Designing a minibinder against a Paenibacillus DUF4183 domain

The site on this DUF4183 domain-containing protein from Paenibacillus is built from strands and loops rich in proline, leucine and valine, with few charged groups. A binder must fit an uneven, largely nonpolar surface while accommodating the backbone polar groups exposed along it.

Target sequence: MGASDFGLVTITLASIVQTVPPLPPVTIPVGVNLLTNVPYPYVGSNVTIDLLPILGVDQDIIVPVPGVTAETVVITPVLSANLIVTVTEGP

Starting binder, 92 residues: SLNLSPEEKKRKKERVKQMAISQVNYAKIVFNAYVEQEGGKVTEEEINIFKEYFKENLRRLFERYDQDDEEFKKRITKELEDFYDEEIEKVR

Predicted complex (target, then binder):
């Protein structure tokens, strides 16, 4: 049966303090979606999410498919973010 | 180099477009949060800092993922630029 080979990723921002130059520090309200149902290919039973286009930092997170994962991303001193990452199997 | 099926290639192209759309939405969210945080006191110089930062992020995204849809790249970049240009007019 043609199981999907990709997951649909939604990232909800629980909190972020962003101090990445040249931007001034910004605190972003909770509950904002940074991605909604964006397709990512499987790497094993996971997806790998490049944060550069999302948060501006060159770091990956690895989350299971399917699942809801709370991620804390800390790159001292420039970023502290708490993300809720939801991955569903693609259709 | 990966051997992608036609379906995988299509999904990869769609993913990169969705990433660009999400980056523009994120740029708007960050800027609006900054404006609220600063009590509406933002300068044209600050707006241009956000504008140039997020334009560079789009450029890096397109380069990193080999986005070759030139009409899409122009359209999404214009959407980002128009957002900031409208904000600049608000402070003039």
């Amino acid at each position: 049966m043609g199981a999907s080979d990709f997951g649909l990723v939604t990232i909800t921002l629980a909190s972020i303090v962003q101090t990445v130059p040249p931007l001034p520090p910004v605190t972003i309200p909770v509950g904002v979606n940074l991605l909604t149902n964006v397709p990512y290919p499987y790497v094993g039973s996971n997806v790998t999410i490049d944060l550069l286009p999302i948060l501006g930092v060159d770091q990956d997170i690895i989350v299971p498919v399917p699942g809801v994962t709370a991620e804390t991303v800390v790159i001292t001193p420039v970023l502290s973010a708490n993300l809720i990452v939801t991955v569903t199997e693609g259709p | 180099s990966l051997n992608l099926s036609p379906e995988e290639k299509k999904r990869k192209k769609e993913r990169v477009k969705q990433m660009a759309i999400s980056q523009v939405n994120y740029a708007k969210i960050v800027f609006n949060a900054y404006v609220e945080q600063e009590g509406g006191k933002v300068t044209e110089e600050e707006i241009n800092i956000f504008k140039e930062y997020f334009k560079e992020n789009l450029r890096r995204l397109f380069e990193r993922y080999d986005q070759d849809d030139e009409e899409f790249k122009k359209r999404i970049t214009k959407e980002l630029e128009d957002f900031y240009d409208e904000e600049i007019e608000k402070v003039r």

The binder presents two helices to the site. Each candidate is made from, and compared with, the best design so far, called the template. All structures and outcomes here are model predictions, untested by experiment. Residues belong to the binder unless identified as the target's.

1. S22Y + I29A + Q37H is predicted to weaken binding. In the template's first helix, Ser22 hydrogen-bonds to the backbone of target Leu34, Ile29 rests against target Val32, and Gln37 bonds to the backbone of target Pro25 and Thr27. The candidate has no reliable docked structure, and the loss cannot be assigned to one change.

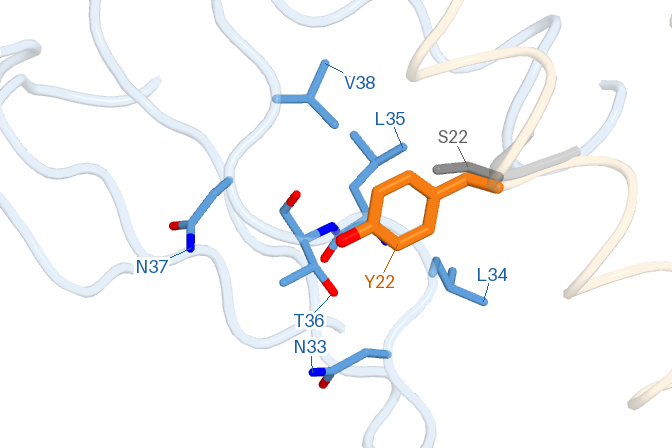
S22Y is overlaid on the template's pose near target Leu34, Leu35 and Thr36, with the old side chain gray, the new one orange and target residues blue. Throughout, dashed lines are the polar contacts of just the one model drawn; the discussion ignores those that don't recur across predictions.

2. For R15F + Q37M + R64K, the predicted effect is negative. Arg15 originally lies across target Val38, Pro39 and Tyr40, while Arg64 forms a salt bridge with target Asp50. Lysine keeps that charge, but methionine cannot reproduce the hydrogen bonds of Gln37. This is only a possible cause, since the candidate's placement is uncertain.

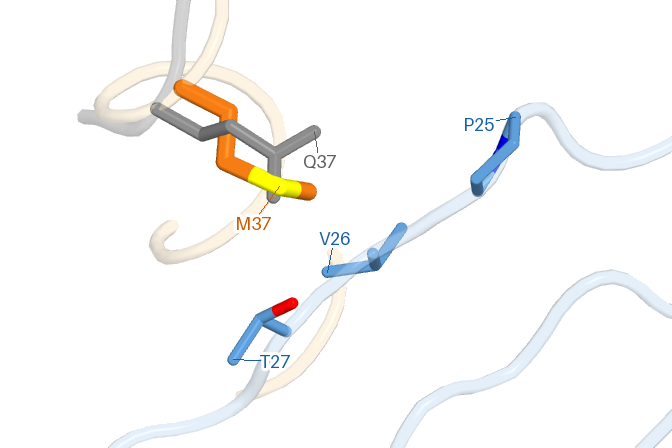
Q37M is overlaid on the template's pose beside target Pro25, Val26 and Thr27.

3. R15H + Q23H + N57Q leaves predicted affinity about the same. His15 bonds to the backbone of target Pro39 and touches target Tyr40. His23 preserves the bond from Gln23 to the backbone of target Pro53 and adds packing, while position 57 remains peripheral. Lost contacts at Met19 and Ser22 may offset these gains.

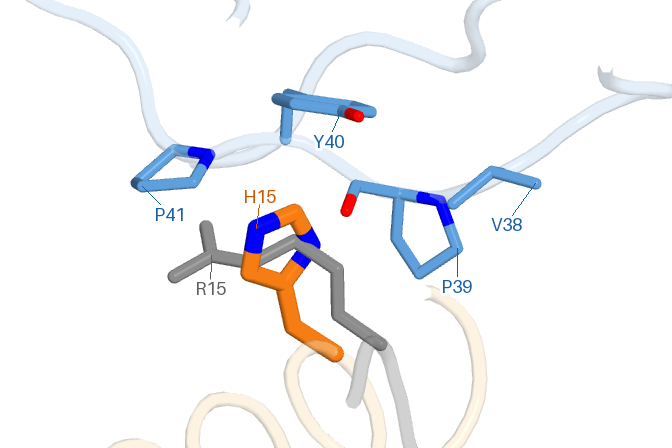
R15H is shown with target Val38, Pro39 and Tyr40.

4. N57H is roughly neutral by the score. Where Asn57, in the second helix, only grazes target Gly56, histidine lies against it and bonds to its backbone. However, Gln23 loses its bond to target Pro53, and Tyr53 leaves target Pro22. A new hydrogen bond need not bring a net gain.

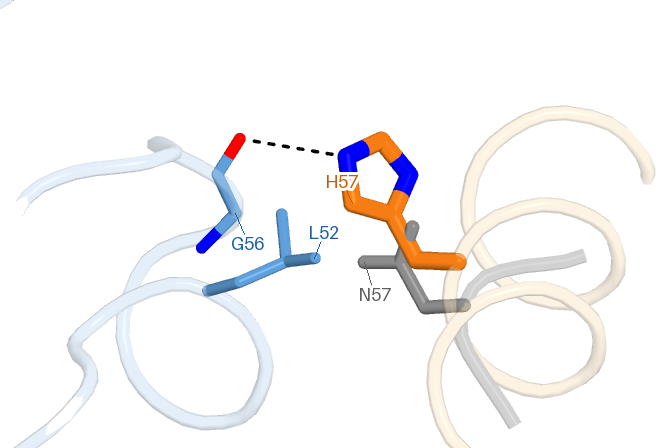
N57H is shown near target Leu52 and Gly56.

5. With F50N, predicted affinity falls. The Phe50 ring, on the second helix, covers target Leu23 and Pro24, whereas the asparagine candidate cannot be placed with confidence. A small polar amide is probably a poor partner for these hydrocarbon side chains.

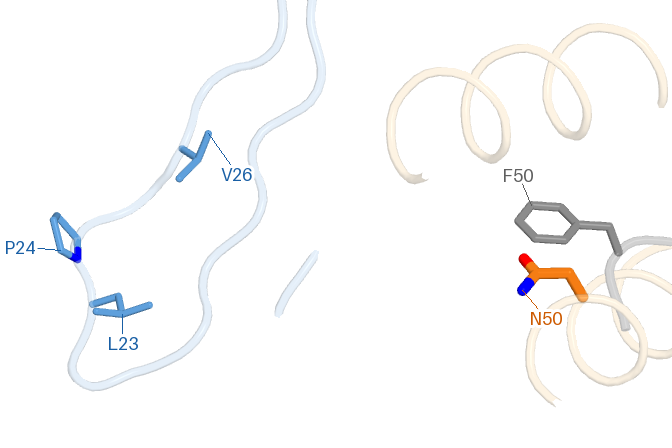
F50N is shown with target Leu23, Pro24 and Val26.

6. A33V + F50L + F54L has little predicted effect. Val33 meets target Ile28, as alanine does. Leu50 keeps target Leu23 but exchanges target Pro24 for Val20, and Leu54 gives up the contact of Phe54 with target Leu23. These nonpolar replacements are tolerated together, though in a different pose. The starting design remains the template.

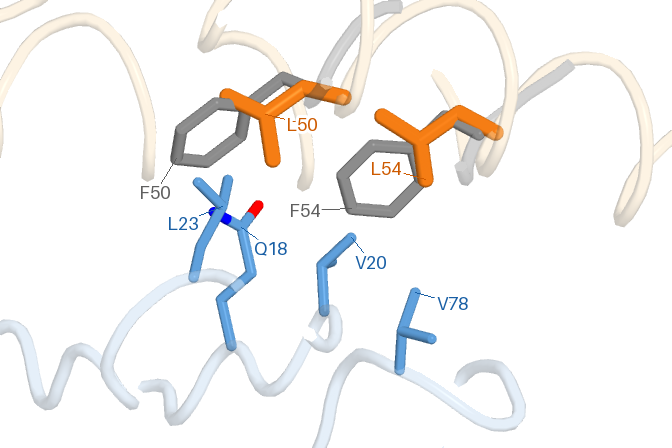
F50L and F54L appear near target Val20, Leu23 and Val78, with the old binder overlaid on the new pose.

7. Y65M is predicted to strengthen binding greatly. Tyr65, in a loop after the second helix, hydrogen-bonds to target Asp50, while methionine makes no stable target contact. Elsewhere, Gln23 gains a bond to the backbone of target Ile54 and Arg64 settles against target Pro53, although Tyr26 and Ala33 each lose a contact. Removing the ring may let the interface seat better, but the contacts do not clearly explain so large a gain. This candidate becomes the template.

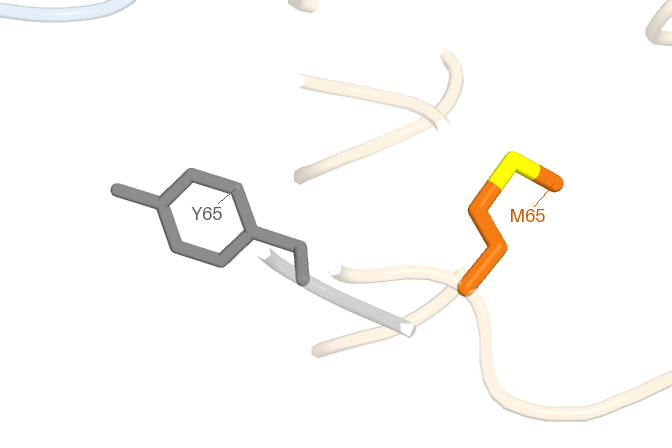
Y65M is shown with the old binder overlaid on the new pose and no target residue close enough to draw.

8. M19I + Q37R + F50P is far inferior by the score and yields no dependable pose. It alters the contact of Met19 with target Pro53, the backbone bonds of Gln37 and the packing of Phe50. Proline also tends to disrupt helices, though its share of the loss is not isolated.

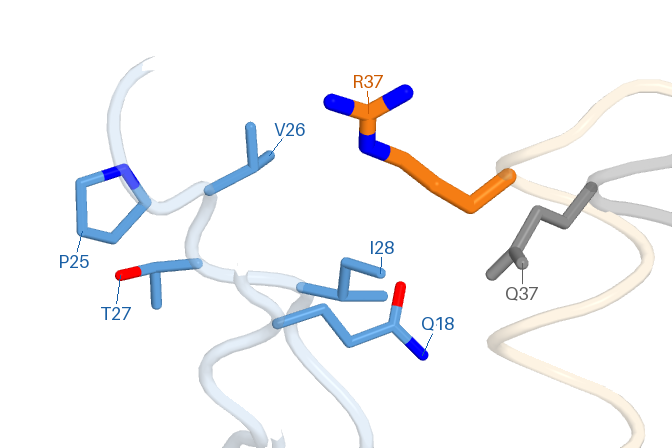
Q37R is shown beside target Pro25, Val26 and Thr27.

9. With R15Q + Q18A + Y26F, predicted affinity rises. Gln15 keeps arginine's bond to the backbone of target Pro39, and Ala18 still reaches target Val38. Tyr26 packs against target Leu34 alone, but Phe26 also engages target Ile28 and Val32, suggesting that this nonpolar patch suits a ring without a hydroxyl. Ser22 loses its bond to target Leu34 and gains packing on target Leu35, while an unfavorable approach of Glu8 to target Asp5 disappears. The three changes share the credit and all enter the template.

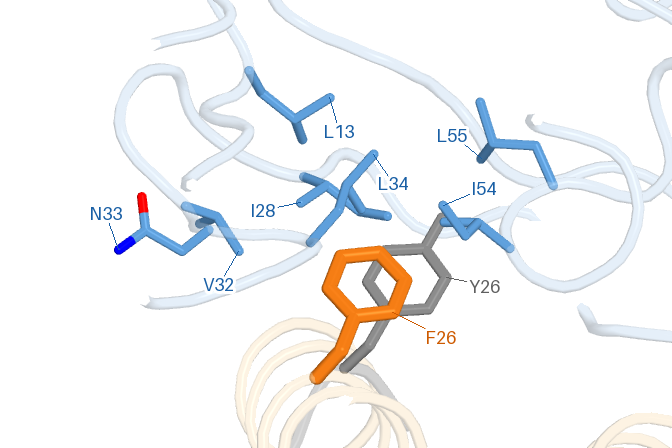
Y26F is shown among target Ile28, Val32 and Leu34.

10. The predicted effect of F26I is strongly negative. Phe26 spans target Ile28, Val32 and Leu34, and with isoleucine no convincing complex emerges. Both side chains are hydrophobic, so the ring's reach and flat shape probably matter.

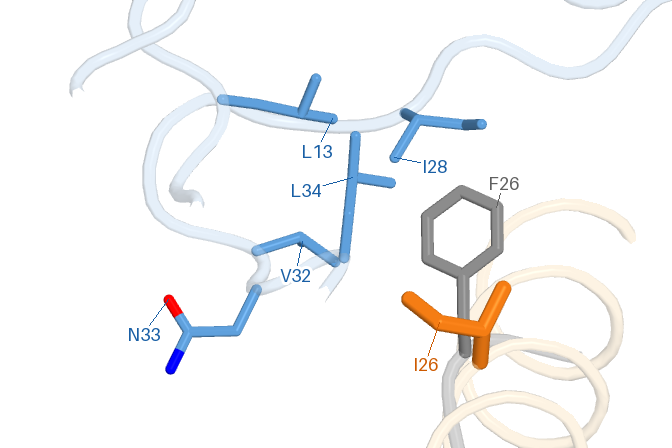
F26I is overlaid on the template's pose near target Ile28, Val32 and Leu34.

11. S22T is predicted to weaken binding sharply. In this template, Ser22 touches target Leu35 and bonds to the backbone of target Thr36. Threonine retains the hydroxyl, yet the pose becomes uncertain. Its extra methyl, branching close to the helix backbone, may crowd the target strand.

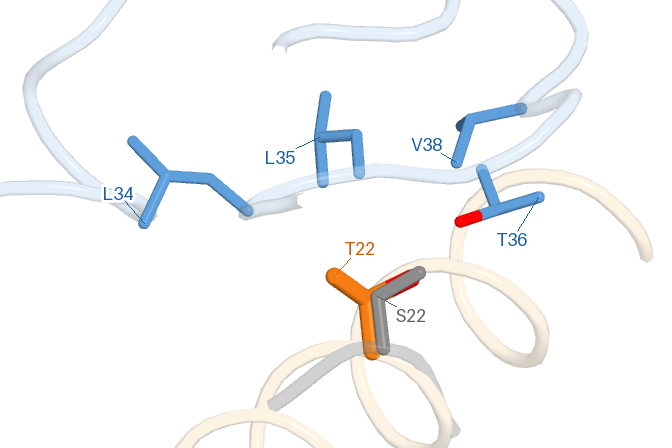
S22T is overlaid on the template's pose beside target Leu35 and Thr36.

12. S22Y, this time alone, is far inferior by the score. Tyrosine loses serine's backbone bond and merely brushes target Leu35. The binder shifts, separating Gln15 from target Pro39 and Phe26 from target Val32. The ring appears too large for this close approach.

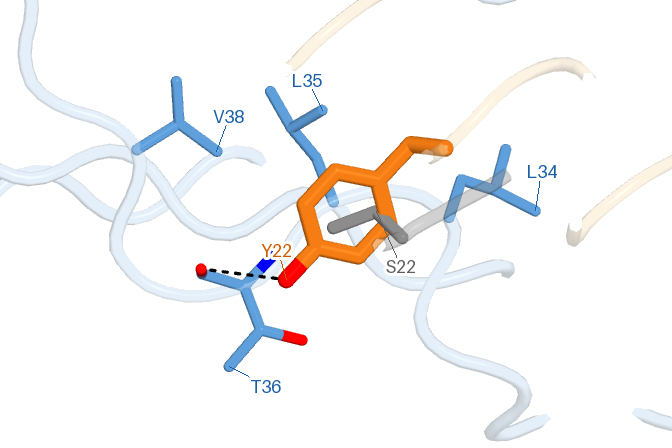
S22Y is shown with target Leu34, Leu35, Thr36 and Val38.

13. For R11H + Q15D + V30A, predicted affinity falls steeply. The binder adopts another pose, with position 11 moving from target Phe6 to target Val38 and Tyr40. Asp15 loses the bond to target Pro39, plausibly because a carboxylate cannot donate to a backbone carbonyl. Ala30 lacks valine's contacts with target Val26 and Ile28. Any of the three could contribute.

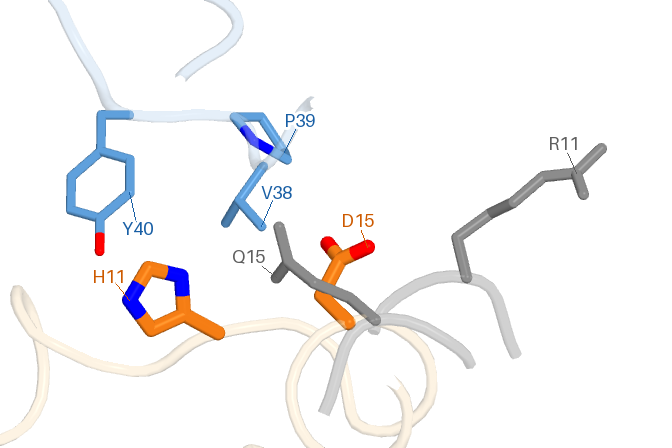
R11H and Q15D appear near target Val38, Pro39 and Tyr40, with the old binder overlaid on the new pose.

14. The predicted effect of S22D is positive. Aspartate keeps serine's contact with target Leu35 and the bond to the backbone of target Thr36, and adds packing against Thr36, although Gln15 loses its packing on target Pro39. Short and unbranched at the β-carbon, it probably offers a hydrogen-bond acceptor without the crowding inferred for threonine and tyrosine. S22D joins the template.

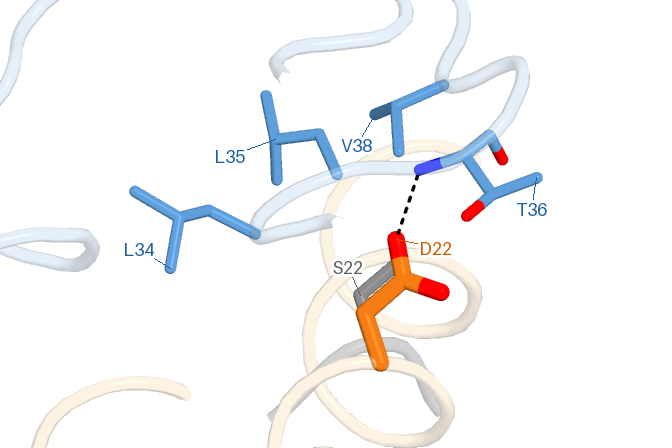
S22D is shown beside target Leu35 and Thr36.

15. F26L + Q37M + F50W is predicted to weaken binding severely. In a different pose, Leu26 holds none of phenylalanine's three partners. Met37 trades backbone hydrogen bonds for packing on target Val26, Ile28 and Pro29, and Trp50 moves from target Leu23, Pro24 and Val26 to target Gln18 and Ile28. The new contacts evidently do not compensate, though no single change can be blamed.

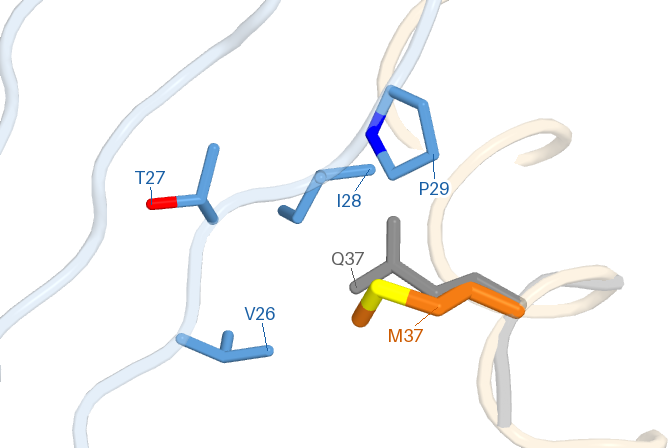
Q37M appears near target Val26, Ile28 and Pro29, with the old binder overlaid on the new pose.

16. With F50Q, predicted affinity drops markedly. An amide replaces the ring covering target Leu23, Pro24 and Val26, and no trustworthy pose results. Glutamine is longer than asparagine but also unfavorable, suggesting that polarity is the shared problem.

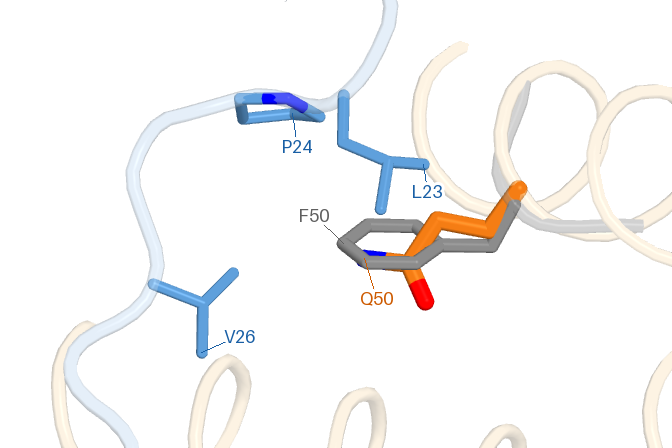
F50Q is overlaid on the template's pose near target Leu23, Pro24 and Val26.

The best design is candidate 14, carrying R15Q + Q18A + S22D + Y26F + Y65M. It is far superior to the start by the score, and its interface is predicted with confidence.

Final sequence: SLNLSPEEKKRKKEQVKAMAIDQVNFAKIVFNAYVEQEGGKVTEEEINIFKEYFKENLRRLFERMDQDDEEFKKRITKELEDFYDEEIEKVR

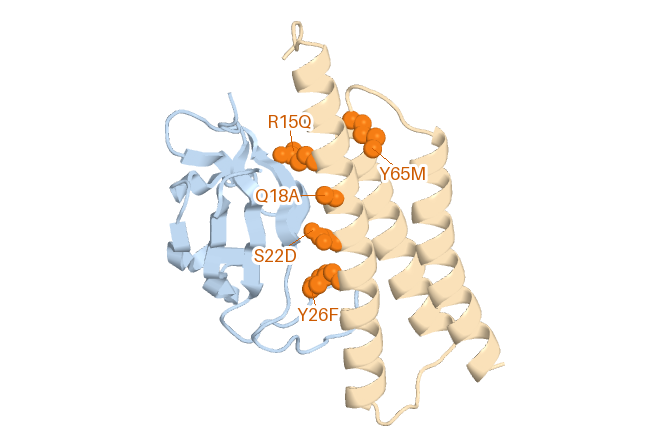
The final complex shows the target in pale blue, the binder in pale orange and the side chains that differ from the start as orange spheres.

The predictions favor a binder that covers two nonpolar patches. Phe26, flanked by Ile29 and Val30, occupies the one around target Ile28, Val32 and Leu34. Phe50, supported by Tyr34, Ile49, Tyr53 and Phe54, covers the target loop around Leu23. An aromatic ring is preferred at 26 and a nonpolar side chain at 50.

Hydrogen bonds to the target's backbone complete the fit: Gln15 to Pro39, Asp22 to Thr36, and Gln37 to Pro25 and Thr27. Every replacement of Gln37 fares worse, though always alongside other changes. The favored design also keeps Ala18 and Met19 against target Val38, and salt bridges from Arg11 and Arg64 to target Asp5 and Asp50, respectively.

The predictions argue against β-branched or bulky residues at 22, isoleucine at 26 and polar amides at 50. At 65 they prefer methionine to tyrosine, even at the cost of a hydrogen bond.